A nanobody against a STAS/SEC14 domain-containing protein

The starting design is a 117-residue nanobody set against a STAS/SEC14 domain-containing protein from Sphingomonadales.

Target: MFEITVDHERRLLRIVMHGFWDTEIMTAYSKAVREKLGELQRTVGCGYILINMVDYPIQSKEVAEGHAANLRIVKGRGEARVALVMQSALSKLQAARVAFDTGHSTFHSEAEALAWLFPEPRPPE

Starting nanobody: EVQLVESGGGLVQPGGSLRLSCVGSGRTSDVLLYGWYRQAPGQEPEFLARITSGGFTAYADSVKGRFTISRDLAKSTVYLQMDYLKPEDTAVYYCNAEMRWPPTFAWGQGTQVTVSS

Backbone model:
């Protein structure tokens, strides 16, 4: 199961994933995320992606490879910063497998992830 | 790392125009977006405009319709065209670059804009 939210003002794509996925759910997710990312890209551009995996256990190899493919598309465009939210060591291992070449950071809460995604600009003294 | 150098500031009369330039060097491929900010003495910095690597722009309401951000990819340069300038626009103007990773900013030195009759 997944939820995808677009925040046009912040140029943010927020994704919540939970439960065990089969390939049918992975296919639906890949379609939905590409549609939402495309909408954001055509309007204001997507600069930031938050993926909440707190309730998302270790997935099959096929599902993990699907996530890696999606993230490589984002990294290949060079336009978005990605933050992952997770709390278990097993979920961290899963994220490392999918994100090894994608350039992301991991956090224990959405609040920490949002603070990292949206740093405050401070001009020099 | 990215280094930024602003130019084009100066004294201008109300209703006049200026174009600020921001020349980038170094690892400019690591830049997520460029922005313009200003700061008057004793005030917090004010966001003015930003442009993404894909060319999407956004403006603060206070300058929308008067200021235009643009870029020249061949020159690694970002511009701020400022039209219909008012005394309230008097400030030090900074360009910055938001780095994709880690999430930090590179800043120029600032250029003074003074709007006075």

Numbering runs sequentially along each chain. The binder's CDR3 lies along the target strand bearing R81, which receives backbone hydrogen bonds from M99 and R100 and a salt bridge from E98. CDR1 meets target Y48, and CDR2 faces target R11 and T43 to G45. Binder F105 and framework residues, including W107, cradle the target's proline-rich tail. All structures, and every gain, loss or preservation of binding, are computed rather than measured.

As a result of the first step, S53N/R100S/P103L, predicted affinity falls sharply. No reliable pose emerges. Binder R100 had bonded to target R81 through its backbone and P103 had rested against W116 and P119, but no single mutation can be blamed.

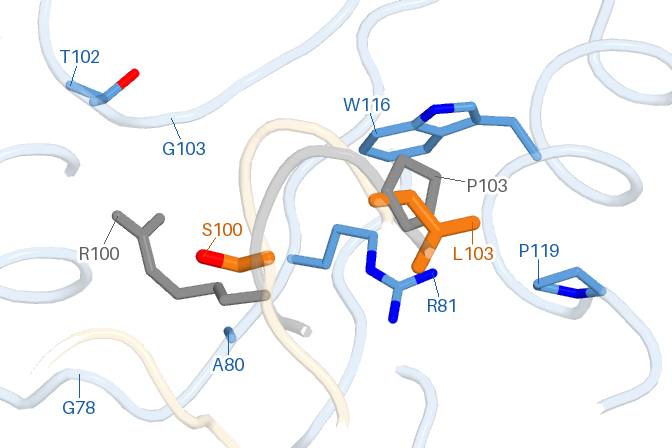
P103L and R100S near target R81, W116 and P119, with old side chains gray, new ones orange and target residues blue. Dashes in these pictures mark polar contacts in a single prediction; the discussion ignores those that don't recur across predictions.

The next step is F56H/P102T/P103W, and modelled affinity improves. The pose shifts, and the large indole of binder W103 lies against target C46, Y48 and E79 to R81, perhaps burying more surface. H56 keeps touching target T43 and V44, while binder E98 moves its salt bridge from R81 to R11. All three mutations carry forward.

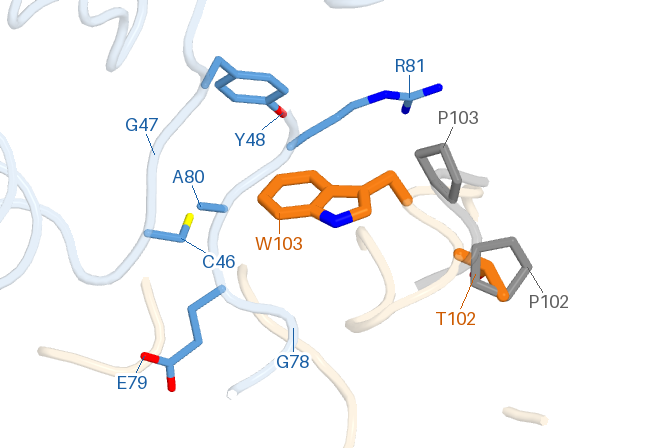
P103W and P102T near target Y48, E79 and R81, with the old binder laid onto the new pose.

If we introduce R50N/A58R/W103P, we see tighter predicted binding. The pose shifts again, and the restored proline returns to target W116 and P119. Binder N50 hydrogen-bonds to target R11, where arginine had set like charges together. R58 is also near R11, but reaches the backbone of target H8 and E9, so its hydrogen bonds plausibly outweigh the repulsion. This becomes the best design so far.

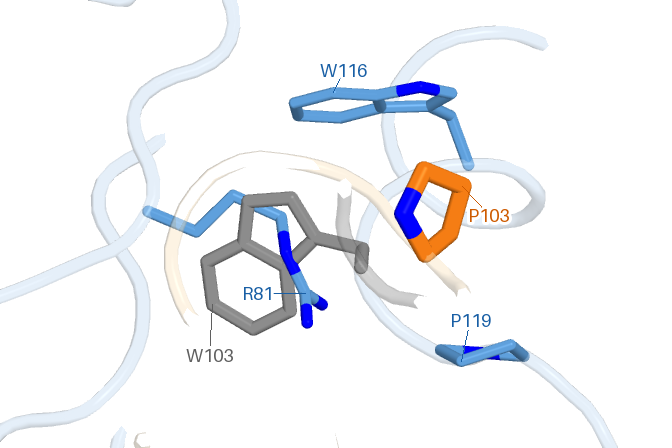
W103P near target R81, W116 and P119, with the old binder laid onto the new pose.

With L32I/R58L/T102L, much of the expected affinity is lost, and the complex cannot be placed with confidence. Leucine lacks the side-chain donors that binder R58 offered target H8 and E9, though reshaping L32 beside target G47 and Y48 may also matter.

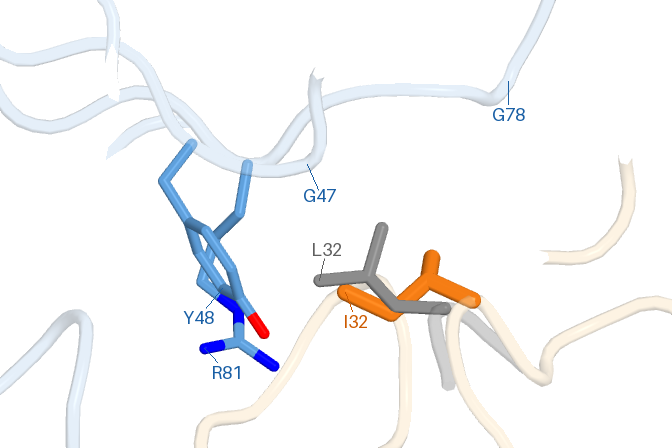
L32I near target G47 and Y48.

Next comes S53F/W101S/P103R, and computed affinity is far worse. No dependable pose remains to explain it. The mutations remove the binder tryptophan that leaned on target K75 and put a charge where proline met nonpolar W116 and P119.

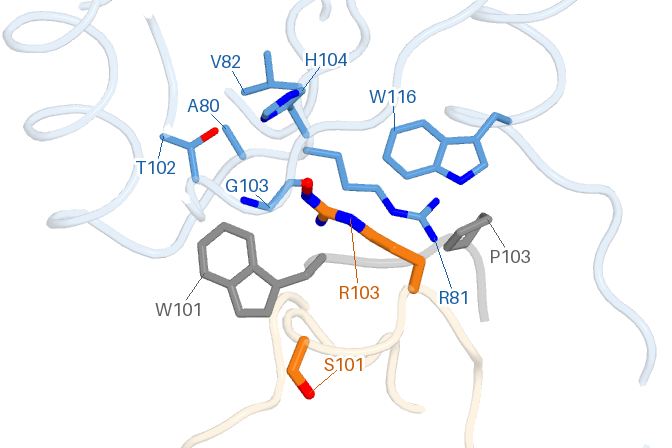
P103R and W101S near target R81 and W116.

If we introduce S53A/R100G/T102H, modelled binding loosens. Binder position 53 stays out of steady contact, and H102 keeps the backbone bond to target R81. G100, however, loses arginine's hold on target G78 and its own backbone bond to R81, possibly because glycine makes the loop too flexible.

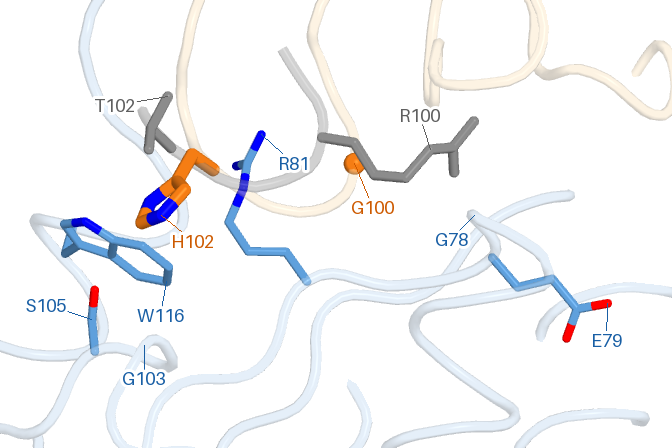
R100G and T102H near target G78, E79 and R81.

As a result of R58S/T102M/F105W, predicted affinity drops. Binder M102 and W105 preserve their predecessors' contacts, while the short S58 only grazes target R11. The missing bonds to target H8 and E9 are the likeliest cause.

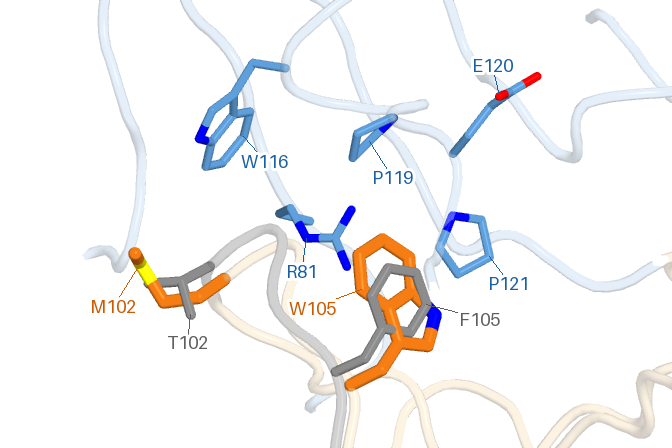
F105W and T102M near target R81, P119 and P121.

The following step is L33N, and computed affinity is about the same. Leucine only brushed target R11 and Y48, and asparagine only brushes Y48, suggesting that this binder position contributes little. The mutation is not kept.

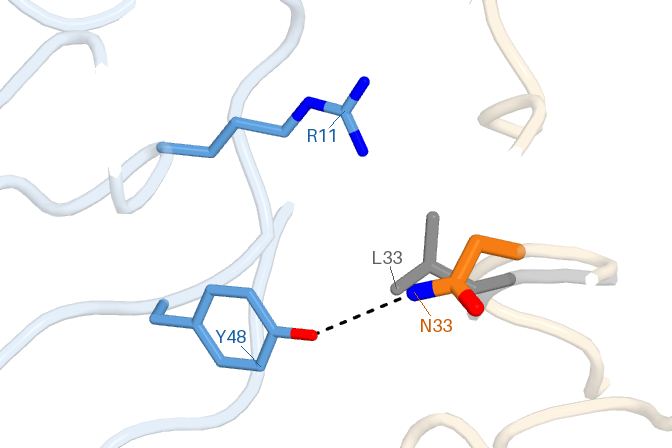
L33N near target R11 and Y48.

If we introduce P103F, predicted binding holds roughly steady. The pose shifts, with the ring leaving the proline's site at target W116 and P119 for Y48 and G78 to R81. Binder N50 and H56 lose hydrogen bonds to target R11 and R42, which may offset the new packing. Proline stays.

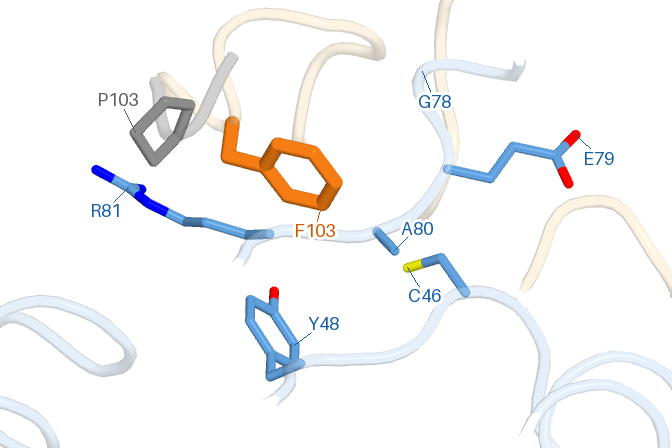
P103F near target Y48, E79 and R81, with the old binder laid onto the new pose.

With L33D/R58H/F105V, expected affinity falls steeply, and no convincing pose is found. Histidine has less reach than binder R58 toward target H8 and E9, and valine offers P119 and P121 less surface than phenylalanine, but the effects cannot be separated.

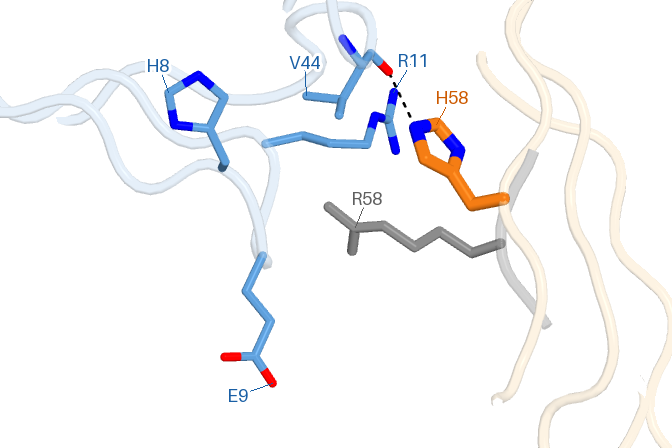
R58H near target H8, E9 and R11.

The next mutation is L32P, and modelled affinity worsens. Proline touches target A80 instead of G47 and Y48. Binder H56 and R58 also lose their bonds to target R42 and H8, so the leucine may help seat CDR2 as well as its own loop.

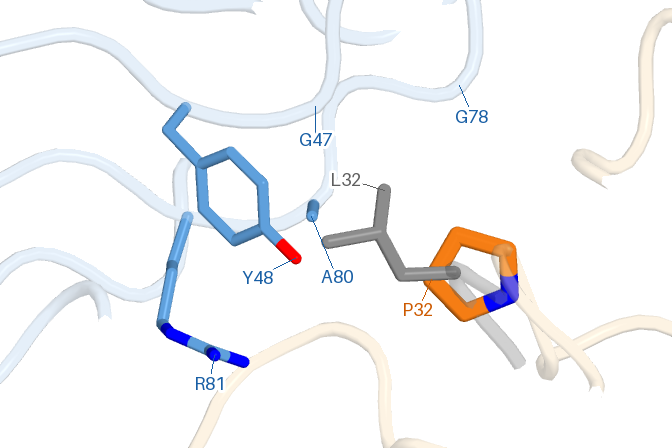
L32P near target G47, Y48 and A80.

If we introduce R100I, we see tighter predicted binding. Isoleucine gives up arginine's hydrogen bond to target G78, yet still lies against that residue and keeps the backbone bond to R81. The contacts alone do not explain the gain; a β-branched side chain may steady the extended backbone, and removing a positive charge near R81 may help. This is now the best design so far.

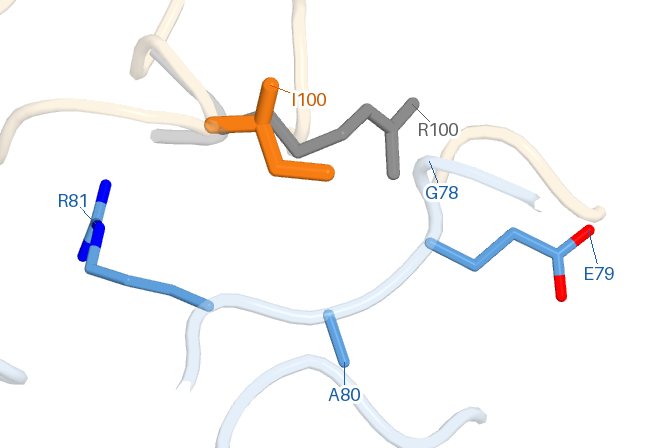
R100I near target G78 and R81.

As a result of R58N, predicted affinity is greatly reduced. Asparagine loses the bonds to target H8 and E9 and scarcely meets R11, while binder T52 and H56 lose contact with target R11 and a bond to Q41, respectively. This isolated mutation suggests that polarity is not enough without arginine's reach.

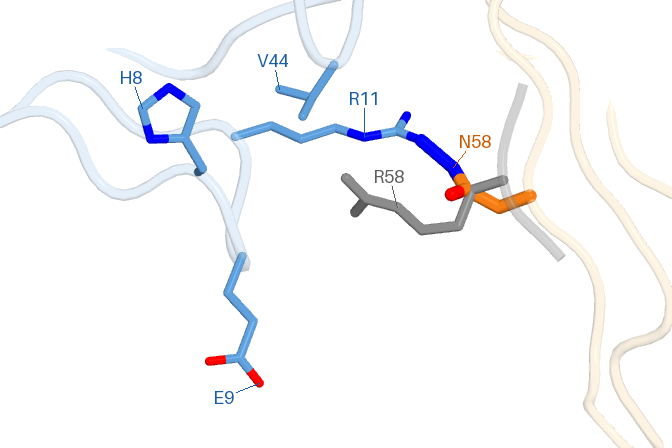
R58N near target H8, E9 and R11.

Then comes L32R/S53L/E98L, and computed affinity is much worse, with no trustworthy pose. Leucine cannot reproduce binder E98's salt bridge to target R81 or its hydrogen bond to Y48, and R32 brings a charge where leucine was packed. Either could contribute.

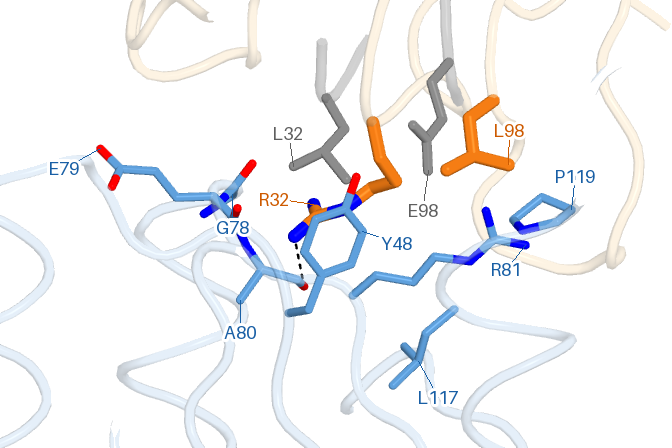
L32R and E98L near target Y48, E79 and R81.

If we introduce S53D/E98D/W101F, modelled binding becomes far looser. Binder D98 retains the polar links to target Y48 and R81 but not glutamate's packing against them. F101 keeps target K75 but loses G78, and D53 finds no stable partner, having put an acid near target E79. These modest changes do not clearly account for so large a loss.

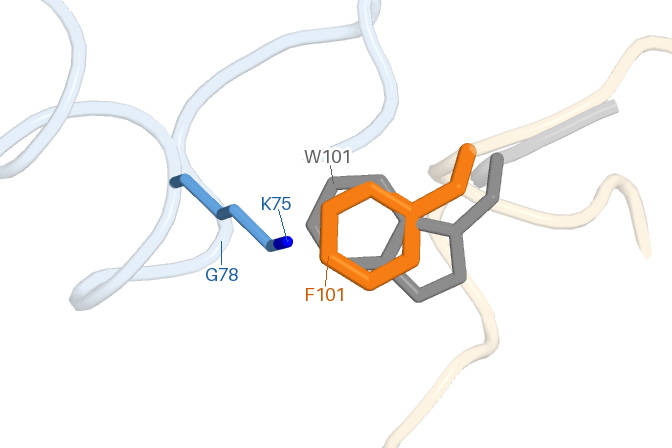
W101F near target K75 and G78.

With E98Y alone, predicted affinity falls sharply and no pose can be assigned confidently. Tyrosine cannot form the salt bridge to target R81 and may be too bulky beside Y48. The binder keeps its glutamate.

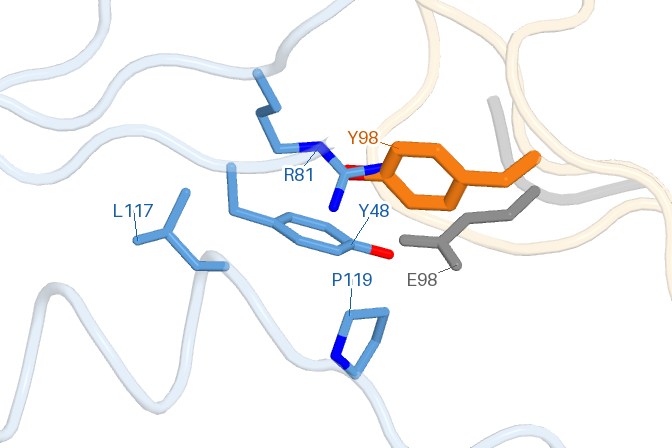
E98Y near target Y48 and R81, with the variant laid onto the earlier design's pose.

The best design overall carries R50N/F56H/A58R/R100I/P102T. It is predicted to bind far better than the start, with a moderately confident interface.

Final nanobody: EVQLVESGGGLVQPGGSLRLSCVGSGRTSDVLLYGWYRQAPGQEPEFLANITSGGHTRYADSVKGRFTISRDLAKSTVYLQMDYLKPEDTAVYYCNAEMIWTPTFAWGQGTQVTVSS

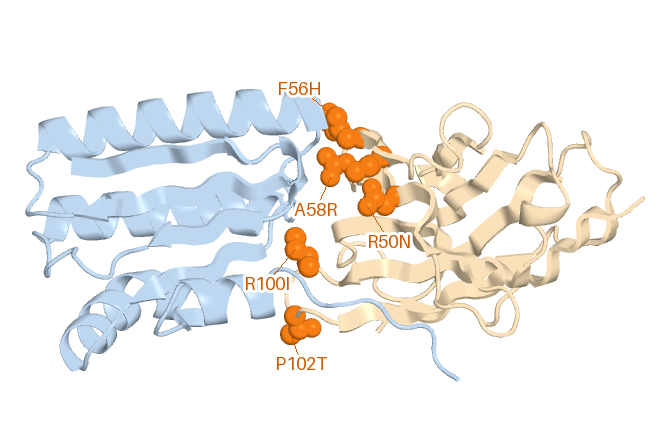
The whole final complex, with the target pale blue, the binder pale orange and side chains that differ from the start as orange spheres.

For this target, the predictions favor a CDR3 whose backbone bonds to target R81, with glutamate at binder 98 engaging R81 and Y48, and isoleucine at 100 beside G78. They favor arginine at binder 58 to reach the backbone of target H8 and E9, and leucine at 32 against G47 and Y48. Binder N50, H56 and T102 supply further hydrogen bonds, though none is tested alone. Binder W101 covers target K75 and G78, while F105 and W107 hold the proline-rich tail. There is some latitude at binder 33, which accepts asparagine, and at 103, where phenylalanine matches proline in a shifted pose. The predictions argue against a shorter side chain at 58, proline at 32 and tyrosine at 98 and, less certainly, against other replacements at 98, glycine at 100 or giving up the tryptophan at 101.